# Fitting an antibody Fv to a bacterial DUF2442 protein

A phenylalanine lies on a beta strand of the target, a bacterial DUF2442 domain-containing protein, with greasy residues on one side and charged ones on the other. The binder is an antibody Fv that covers this patch. All statements about binding here come from predicted structures, with no experiment behind them.

Target sequence: MIRRIQKFEALPELQLFVRFDDGKAVVYDVLDDVRDIPSYAPLETVPGLFAQVQLDQSRTCVFWNEDIDLPSDVIYDFGREVSDSTTSIES

Starting design: VH: QVQLQESGPGLVKPSETLSVTCTVSGGSISNLLDVWGWIRQPPGKGLEWIGSIYIFGVPWYNPSLKSRVTISVDTSKNQFSLKLSSVTAADTAVYYCARNEDDEDSLYGSAGDYYFQHWGQGTLVTVSS VL: DIQMTQSPSTLSASVGDSVTITCRASQSILNYLAWYQQKPGKAPKLLIYKASSLESGVPSRFSGSGSGTEFTLTISSLQPDDFATYYCQQYFDFTLTFGQGTKLEIK

Predicted starting complex, target first:
């Protein structure tokens, strides 16, 4: 199964919003990866770097530079699913 | 077409909690990446950002106010709210709610846009003993 | 926090003039800068985002330029409606900060 990213955005406190082609949307906490992977430390320590996240051409990976990336299936499997809180019809 | 309107107490006593609510009306806009903010302006002075929140409930705050501020969303009422505790005369200001509307045309986003396109009219809250 | 400093604090000009307002950041903010117009008793109105992009519905006589630490808002051929206070705001980091404002007065 290929998990293609439709839309993504850097959030405060090293979180990443990601929506996939199948409509699933998650908030992924990158802090755990920063803690587990020493080469990821610049995401926390370099001002502005985290916000410069980019998507690869196949839409299967986000990256910040040659040393720091996250596969889409990791984000899909381990992100916390979120829903649109304004789509309710409870008026 | 989205419209924002602040409602607040007008007058608050020192040491109490200031509470302002922003009511959102017009259109069915449900973009998870819209950003909702609170900005204040003391009379005759400049603008100060207080904090922002995503509609899915992730807030962040001005560090100078963070210990006293809570921003929350009530989706059942189309409202988001500001609470500022332990107020002093320095907290007297016009309080604005505001919104950044995410660009739905982009299939690929990057860093969020944290400027504000739409503003409420503002509500004055005076802190006086 | 990233400090934003505007100059001048007050500017006098006549209808038809062109004016320039400057905003300086205490560190590089790339192009993450917005400009707002505010009239007395009214909320701010967004004019420019990403340093140079004109918000929809804003007249083309408004233009922004700059990157890094130095930014300008230029208003060509001033109209009566343009006499207001102008603010810059950075959004490079998550702690949003505004300049102190520039009041544009009719001469």
């Amino acid at each position: 199964m290929i998990r293609r990213i439709q839309k993504f955005e850097a959030l405060p406190e090293l979180q990443l919003f990601v929506r996939f082609d199948d409509g699933k949307a998650v908030v992924y906490d990158v802090l755990d990866d920063v803690r587990d992977i020493p080469s990821y430390a610049p995401l926390e320590t370099v001002p502005g770097l985290f916000a410069q996240v980019q998507l690869d051409q196949s839409r299967t990976c986000v990256f910040w530079n040659e040393d720091i990336d996250l596969p889409s299936d990791v984000i899909y499997d381990f992100g916390r699913e979120v829903s649109d809180s304004t789509t309710s019809i409870e008026s | 077409q989205v419209q924002l309107q602040e409602s607040g107490p007008g007058l608050v006593k020192p040491s109490e909690t200031l509470s302002v609510t922003c009511t959102v009306s017009g259109g069915s806009i449900s973009n998870l990446l819209d950003v909702w903010g609170w900005i204040r302006q003391p009379p005759g002075k400049g603008l100060e950002w207080i904090g922002s929140i995503y509609i899915f409930g992730v807030p962040w705050y001005n560090p100078s106010l963070k210990s006293r501020v809570t921003i929350s969303v009530d989706t059942s009422k189309n409202q988001f709210s500001l609470k500022l505790s332990s107020v002093t005369a320095a907290d007297t200001a016009v309080y604005y709610c505001a919104r950044n509307e995410d660009d739905e045309d982009s299939l690929y986003g990057s860093a969020g846009d944290y400027y504000f396109q739409h503003w409420g009219q503002g509500t004055l809250v005076t802190v006086s003993s | 926090d990233i400090q934003m400093t505007q100059s001048p604090s007050t500017l006098s000009a006549s209808v038809g003039d062109s004016v320039t307002i400057t905003c300086r950041a205490s560190q590089s903010i790339l192009n993450y800068l917005a400009w707002y117009q505010q009239k007395p008793g009214k909320a701010p109105k967004l004019l420019i985002y990403k340093a140079s992009s004109l918000e929809s519905g804003v007249p083309s006589r408004f233009s922004g330029s700059g990157s890094g630490t130095e930014f300008t808002l230029t208003i060509s051929s001033l109209q009566p409606d343009d006499f207001a206070t102008y603010y810059c705001q950075q959004y490079f980091d998550f702690t949003l900060t505004f300049g102190q404002g520039t009041k544009l007065e009719i001469k």

H: and L: mark the binder's heavy and light chains, and unprefixed residues belong to the target. Numbering runs sequentially along each chain. Each mutant is compared with the parent sequence, the best design up to that point.

## S to K at position H:30, F to H at position H:56

Problem: What do a charge in CDR-H1 and a more polar ring in CDR-H2 do?

Solution: The pair is predicted to be very harmful. In the parent sequence, H:S30 rests against T86 and H:F56 covers L11, F17 and V27. The mutant has no reliable placement. Histidine may suit that greasy patch poorly, though the lysine could also be responsible.

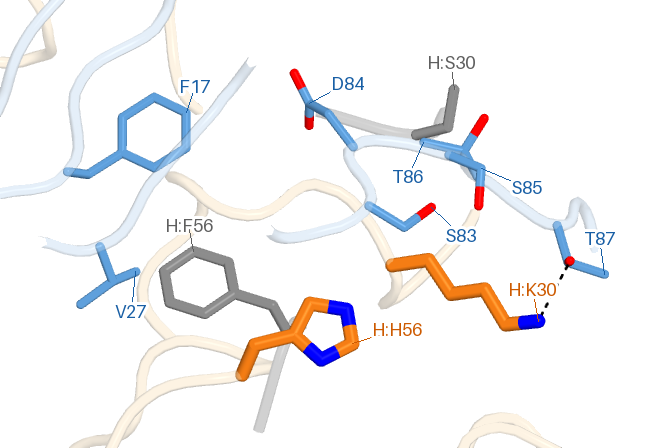
The replacements at H:30 and H:56 near F17, V27 and T86, with old side chains gray, new ones orange and target residues blue. The close-ups each come from a single predicted structure, whose polar contacts are dashed; the text goes by what most predictions agree on, which may be fewer bonds.

## S to G at position H:106

Problem: Does this CDR-H3 position need a side chain?

Solution: Removing it is predicted to be harmless but brings no gain, so the parent sequence stays. Serine has a backbone hydrogen bond with K7, whereas glycine only grazes Q6 and K7. That bond appears dispensable.

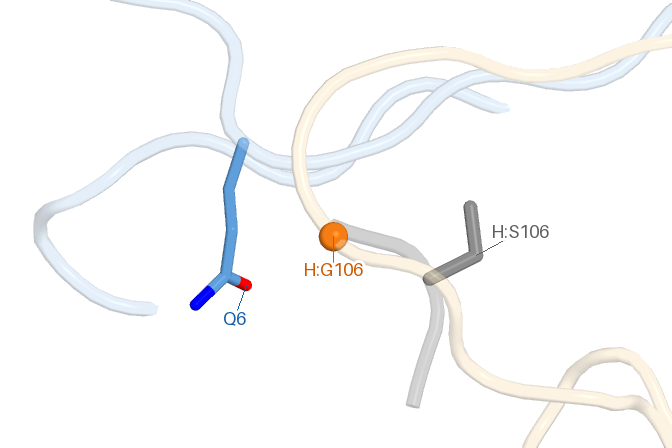
S to G at position H:106, beside Q6.

## I to V at position H:55, Y to F at positions H:114 and L:32

Problem: How does trimming side chains in CDR-H2, CDR-H3 and CDR-L1 turn out?

Solution: The mutant is a better predicted binder and becomes the parent sequence. H:55 shifts its faint touch from S85 and T86 to D84, H:114 loses its hydrogen bond to the A10 backbone, and L:32 still lacks steady contact. Elsewhere, H:T75 meets D84 and H:G109 pairs backbones with F8. Better seating may explain the gain, with no single replacement earning the credit.

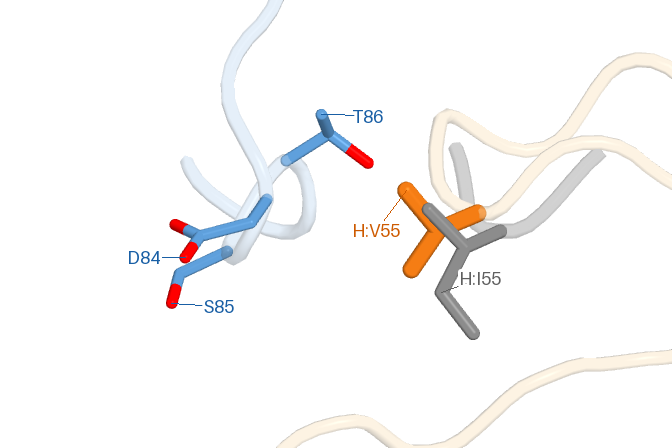
I to V at position H:55, near D84, S85 and T86.

## Y to N at position H:54, V to L at position H:55, Y to I at position H:108

Problem: Can CDR-H2 and CDR-H3 each give up a tyrosine while H:55 grows?

Solution: Predicted binding is far poorer, and no dependable pose emerges. In the parent sequence, H:Y54 lies on L11, H:Y108 meets F8, L55 and R59, and H:V55 skims D84. Losing either ring could matter.

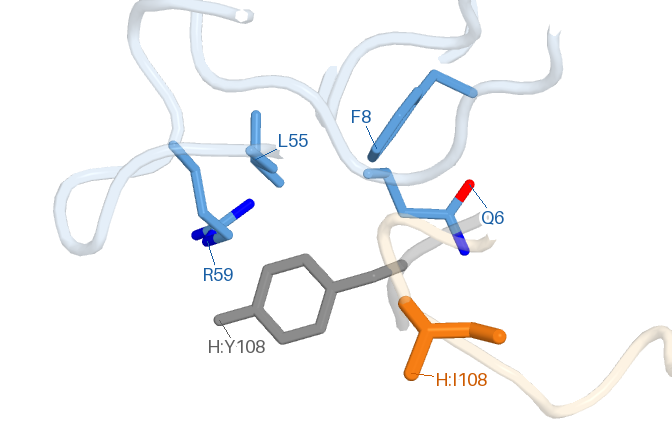
Y to I at position H:108, with Q6, F8, L55 and R59.

## P to T at position H:59, T to S at position L:95

Problem: What follows from removing a CDR-H2 proline and shortening a CDR-L3 side chain?

Solution: These replacements are predicted to be helpful and are carried forward. Neither position steadily touches the target before or after. However, H:V58 now reaches P12 and H:G112 gains a backbone hydrogen bond with E9, suggesting an indirect effect on loop shape.

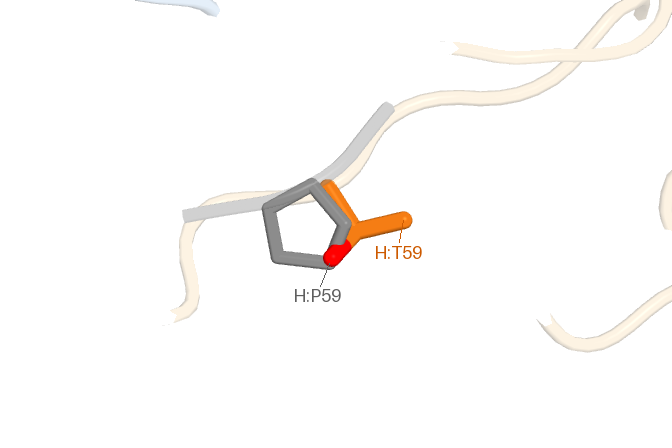
P to T at position H:59, with no target residue close enough to draw.

## D to G at position H:102, G to I at position H:109

Problem: What if CDR-H3 loses an acid and gains a branched side chain?

Solution: The result is a poorer predicted binder. H:102 forfeits its salt bridge with K7, and H:109 trades backbone pairing with F8 for glancing contacts. The H:G112 bond to E9 also goes. New contacts, including a salt bridge from H:K66 to E13, apparently fail to compensate.

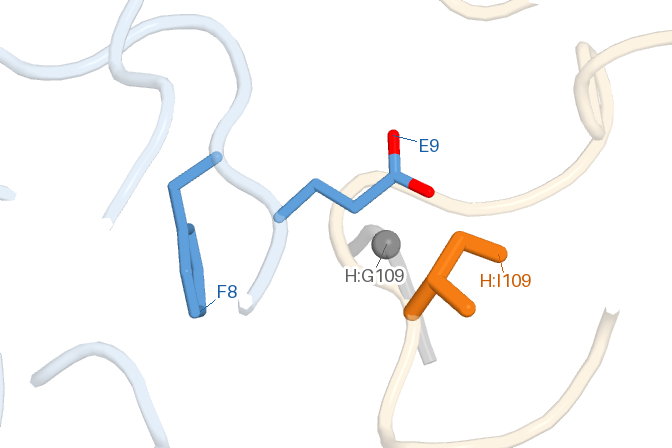
G to I at position H:109, beside F8 and E9.

## L to M at position H:33, D to E at position H:103

Problem: How do conservative replacements in CDR-H1 and CDR-H3 fare?

Solution: Together they are predicted to be harmful. Methionine lies against K7, E9 and F17 as leucine does, and glutamate keeps the backbone hydrogen bond with K7. These unchanged contacts do not explain the decline.

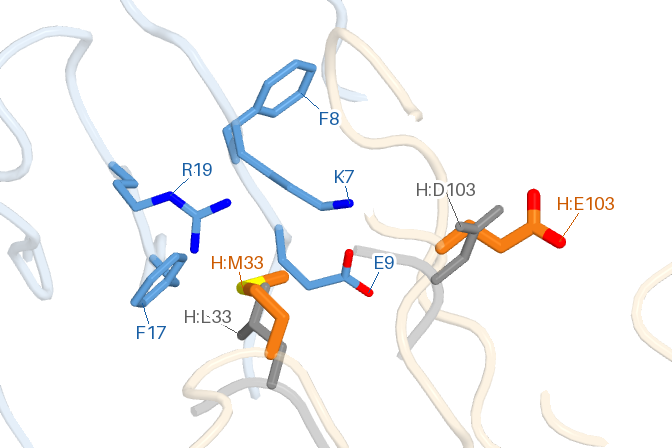
The replacements at H:33 and H:103, with K7, E9, F17 and R19.

## F to Y at position H:56, S to R at position H:106, F to W at position L:92

Problem: Is there room for larger residues in CDR-H2, CDR-H3 and CDR-L3?

Solution: This mutant is a much poorer predicted binder. H:56 still covers L11, F17, V27 and V82, and H:106 still bonds with K7, but L:92 keeps only G48, losing P47. H:L33 also leaves E9 and H:V58 leaves P12. A hydroxyl on the greasy patch or a positive charge near K7 might be costly.

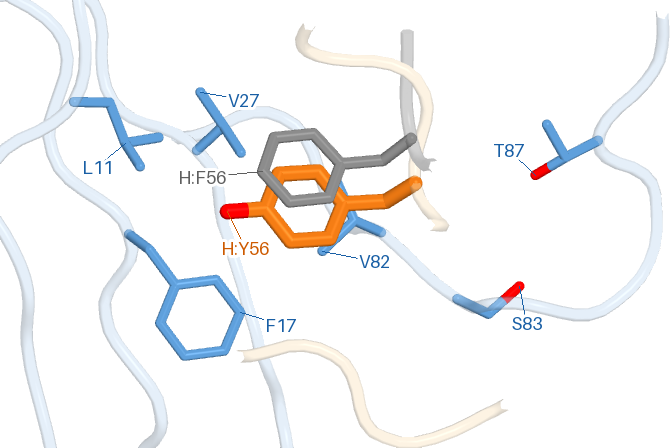
F to Y at position H:56, among L11, F17, V27 and V82.

## L to I at position H:107, S to T at position H:110, F to Y at position L:94

Problem: What comes of close substitutes in CDR-H3 and CDR-L3?

Solution: They are predicted to be harmless, without improving on the parent sequence, which stays. H:T110 adds hydrogen bonding to E9, and L:Y94 bonds to the A10 and L11 backbone while still covering L11 and P12. H:I107 keeps its F8 pairing but loses L55. The new bonds may merely replace those made with water.

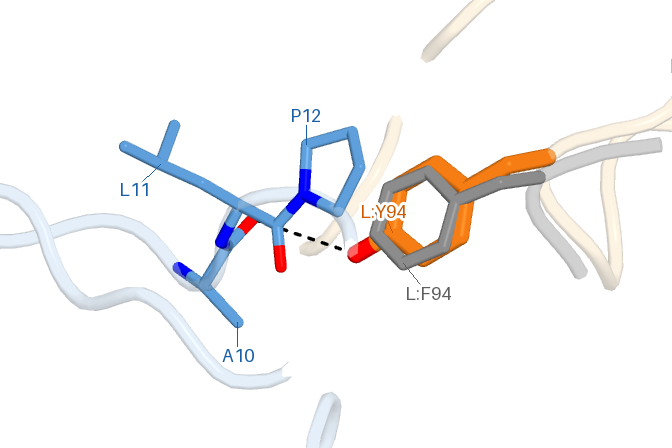
F to Y at position L:94, beside A10, L11 and P12.

## G to N at position H:112

Problem: What does a small polar side chain do here in CDR-H3?

Solution: Asparagine is predicted to be helpful and joins the parent sequence. The backbone hydrogen bond with E9 persists. Nearby, H:S110 gains bonds to E9 and the A10 backbone, while H:Y108 and H:G109 loosen from F8. The benefit probably comes from this rearrangement of the loop.

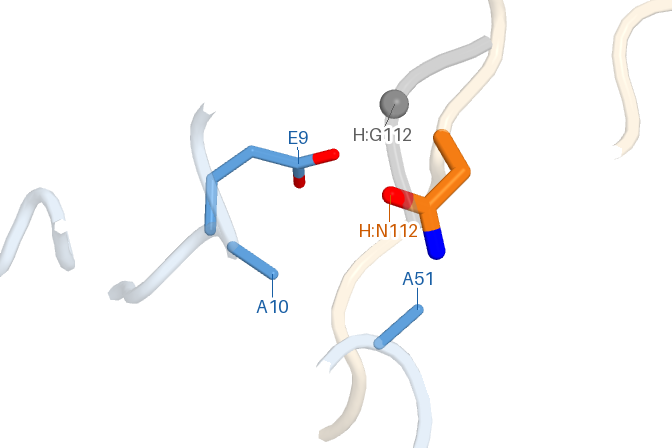
G to N at position H:112, near E9, A10 and A51.

## V to L at position H:58

Problem: Does CDR-H2 benefit from a longer greasy side chain?

Solution: Leucine makes a poorer predicted binder. It touches L11 and P12 just as valine does, but H:F56 loses F17, H:E104 loses a salt bridge with R19, and H:L107 leaves Q6. The added bulk may push neighboring loops out of place.

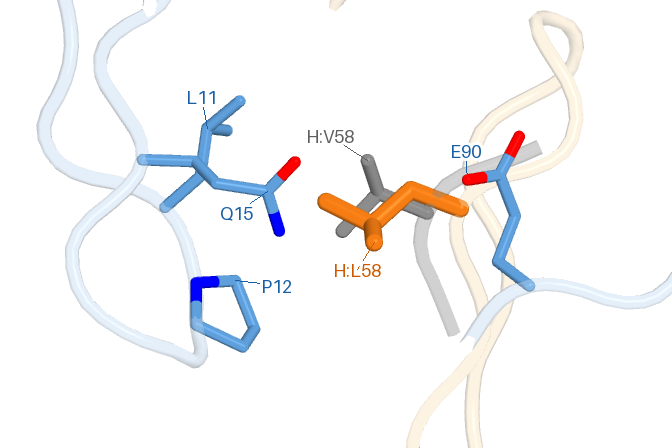
V to L at position H:58, near L11, P12 and Q15.

## Y to K at position H:54

Problem: Can a positive charge stand in for this CDR-H2 ring?

Solution: The replacement is predicted to be harmful. Lysine keeps the L11 contact and forms a salt bridge with E9, yet H:L33 and H:S110 lose their hold on E9. The flat ring probably supports the surrounding fit better than a flexible chain.

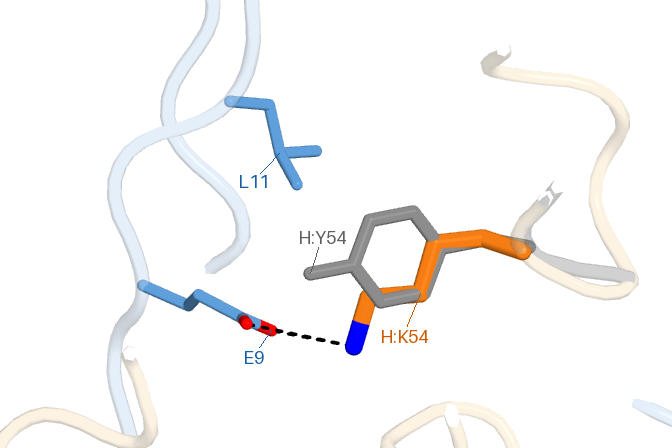
Y to K at position H:54, beside E9 and L11.

## G to M at position H:57, T to L at position H:59, A to N at position H:111

Problem: What does extra bulk in CDR-H2 and CDR-H3 achieve?

Solution: Predicted binding is about the same, and the parent sequence stays. Previously making only faint contacts, H:57 now rests on T87 and I89, and H:59 on I89. H:111 keeps its backbone bond with E9. The target's tail may be too mobile to reward added packing.

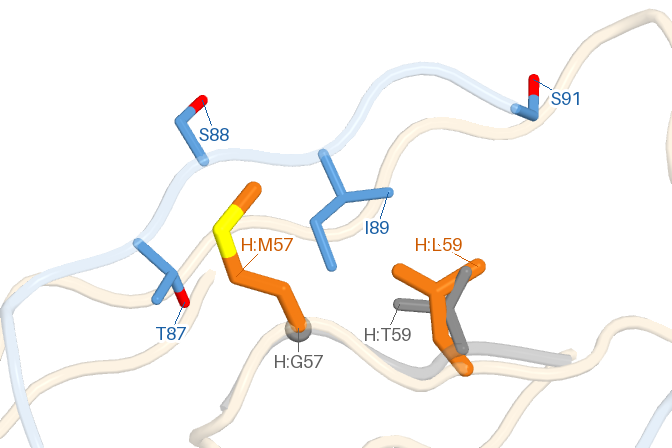
The replacements at H:57 and H:59, near T87 and I89.

## L to R at position H:33, F to L at position H:56, F to M at position L:94

Problem: What if CDR-H1 gains a charge while CDR-H2 and CDR-L3 lose rings?

Solution: The combination is predicted to be severely harmful, leaving no trustworthy pose. The original residues cover K7, E9 and F17 (H:33), the greasy patch (H:56), and L11 and P12 (L:94). Arginine could repel K7, and the other replacements offer less flat surface.

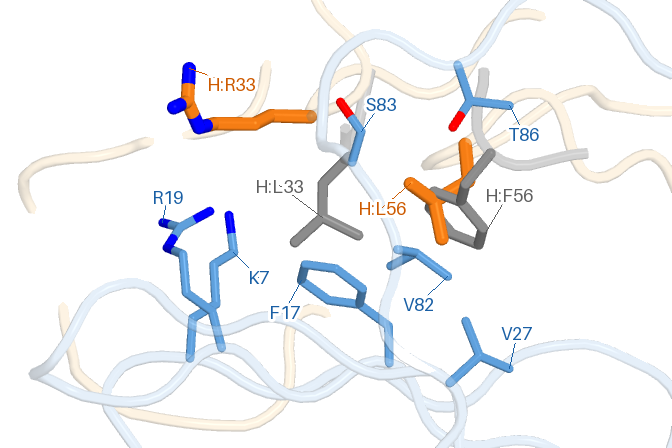
The replacements at H:33 and H:56, with K7, F17, R19 and V27.

## Y to N at position H:54, D to M at position H:103, F to T at position L:94

Problem: Can small polar residues replace rings in CDR-H2 and CDR-L3 while CDR-H3 loses an acid?

Solution: A far poorer predicted binder results, with its position unresolved. In the parent sequence, H:Y54 and L:F94 both lie on L11, and H:D103 has a backbone bond with K7. Uncovering L11 is a plausible cause.

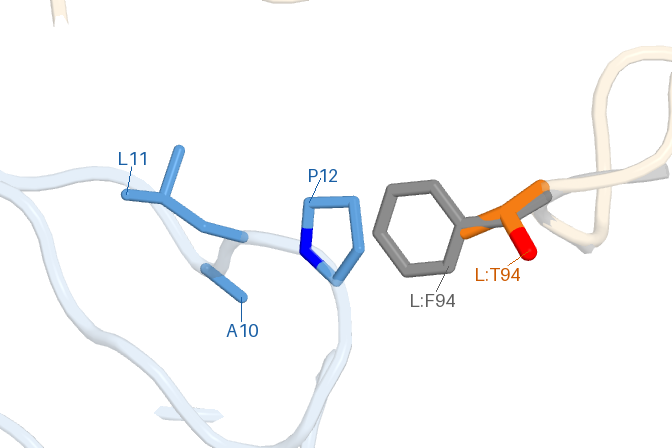
F to T at position L:94, overlaid on the earlier pose beside A10, L11 and P12.

## Y to E at position H:54, Y to K at position H:108, G to N at position H:109

Problem: How do new charges and an amide affect CDR-H2 and CDR-H3?

Solution: They are predicted to be highly harmful. H:54 exchanges packing on L11 for a negative charge close to E9, a likely source of repulsion. H:108 and H:109 still only brush the target around F8, while H:S110 and H:A111 lose their bonds with E9.

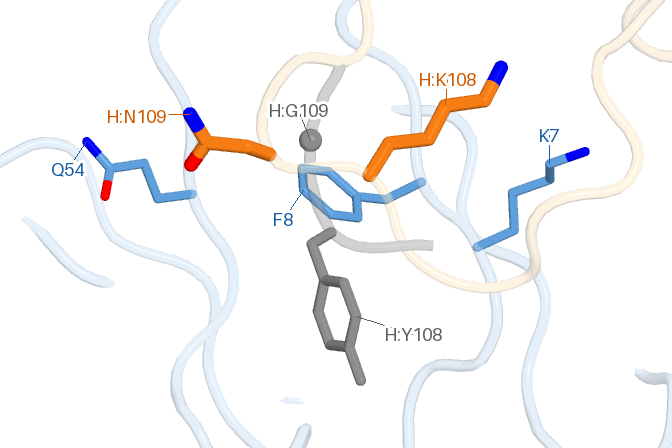
The replacements at H:108 and H:109, near K7, F8 and Q54.

## Y to V at position H:108, N to G at position H:112, Y to S at position L:91

Problem: What happens with smaller residues in CDR-H3 and CDR-L3?

Solution: This set is predicted to be helpful and is kept. Valine settles against F8, which tyrosine only grazes. H:112 gives up its E9 bond for a light touch on A10, and L:91 remains without steady contact. H:Y54 gains packing and a hydrogen bond with E9. A closer fit may explain the gain, though the replacements cannot be judged separately.

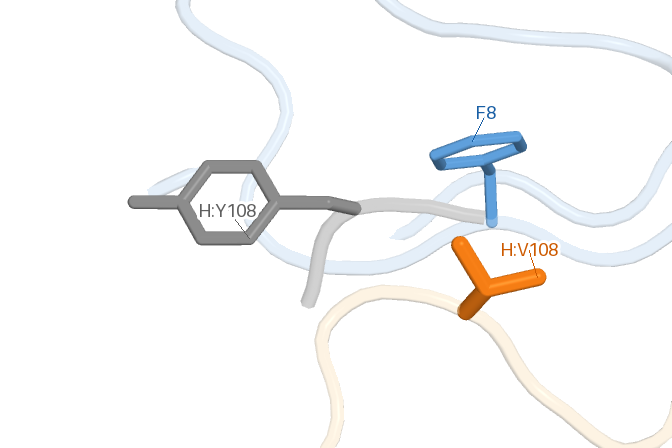
Y to V at position H:108 beside F8, with the old binder overlaid on the new pose.

## Y to I at position H:54, F to L at position H:56, S to Y at position H:106

Problem: Can aliphatic residues replace these CDR-H2 rings while CDR-H3 gains one?

Solution: The mutant is a much poorer predicted binder, and its pose shifts. H:54 loses E9 and scarcely reaches L11. H:56 keeps F17 and V82 but drops L11 and V27, and H:106 loses its K7 bond. Greasiness alone seems insufficient without the rings' shape.

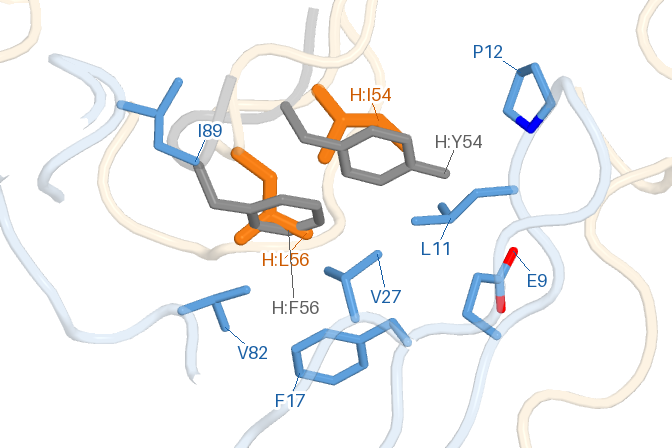
The replacements at H:54 and H:56, with E9, L11, F17 and V27.

## What this target wants from a binder

The best design is a far better predicted binder than the start. It carries H:V55, H:T59, H:V108, H:F114, L:F32, L:S91 and L:S95, with H:112 back to glycine.

Final design: VH: QVQLQESGPGLVKPSETLSVTCTVSGGSISNLLDVWGWIRQPPGKGLEWIGSIYVFGVTWYNPSLKSRVTISVDTSKNQFSLKLSSVTAADTAVYYCARNEDDEDSLVGSAGDFYFQHWGQGTLVTVSS VL: DIQMTQSPSTLSASVGDSVTITCRASQSILNFLAWYQQKPGKAPKLLIYKASSLESGVPSRFSGSGSGTEFTLTISSLQPDDFATYYCQQSFDFSLTFGQGTKLEIK

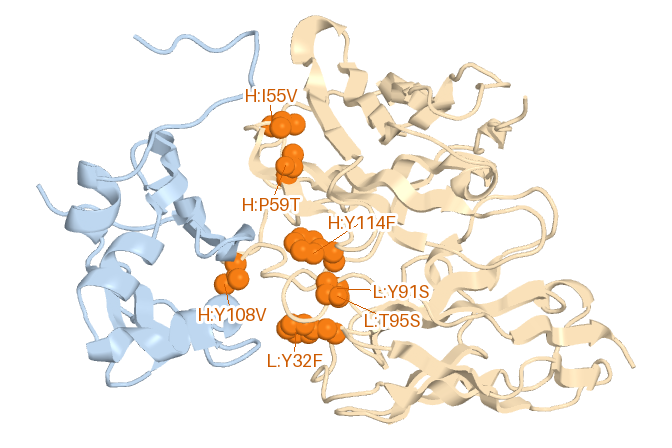
The final complex, with the target pale blue, the binder pale orange and side chains that differ from the start as orange spheres.

The predictions favor aromatic cover for the greasy patch: H:F56 over L11, F17, V27 and V82, H:Y54 between L11 and E9, and phenylalanine or tyrosine at L:94 over L11 and P12. Only H:54 is changed alone, so the case for the other rings rests on combined replacements. H:L32 and H:L33 surround F17, compact H:V58 joins H:W60 at P12, and L:F92 rests on P47 and G48.

They also favor a CDR-H3 that follows the strand from K7 to E9 through backbone hydrogen bonds, with H:D102 pairing with K7, H:L107 and H:V108 against F8, and glycine at H:109.

The predictions argue against removing the CDR-H2 rings, placing a charge at H:54 or enlarging H:58. Added hydrogen bonds or packing on the tail bring no automatic reward, whereas modest replacements outside the main contacts can help, apparently by changing how the loops sit.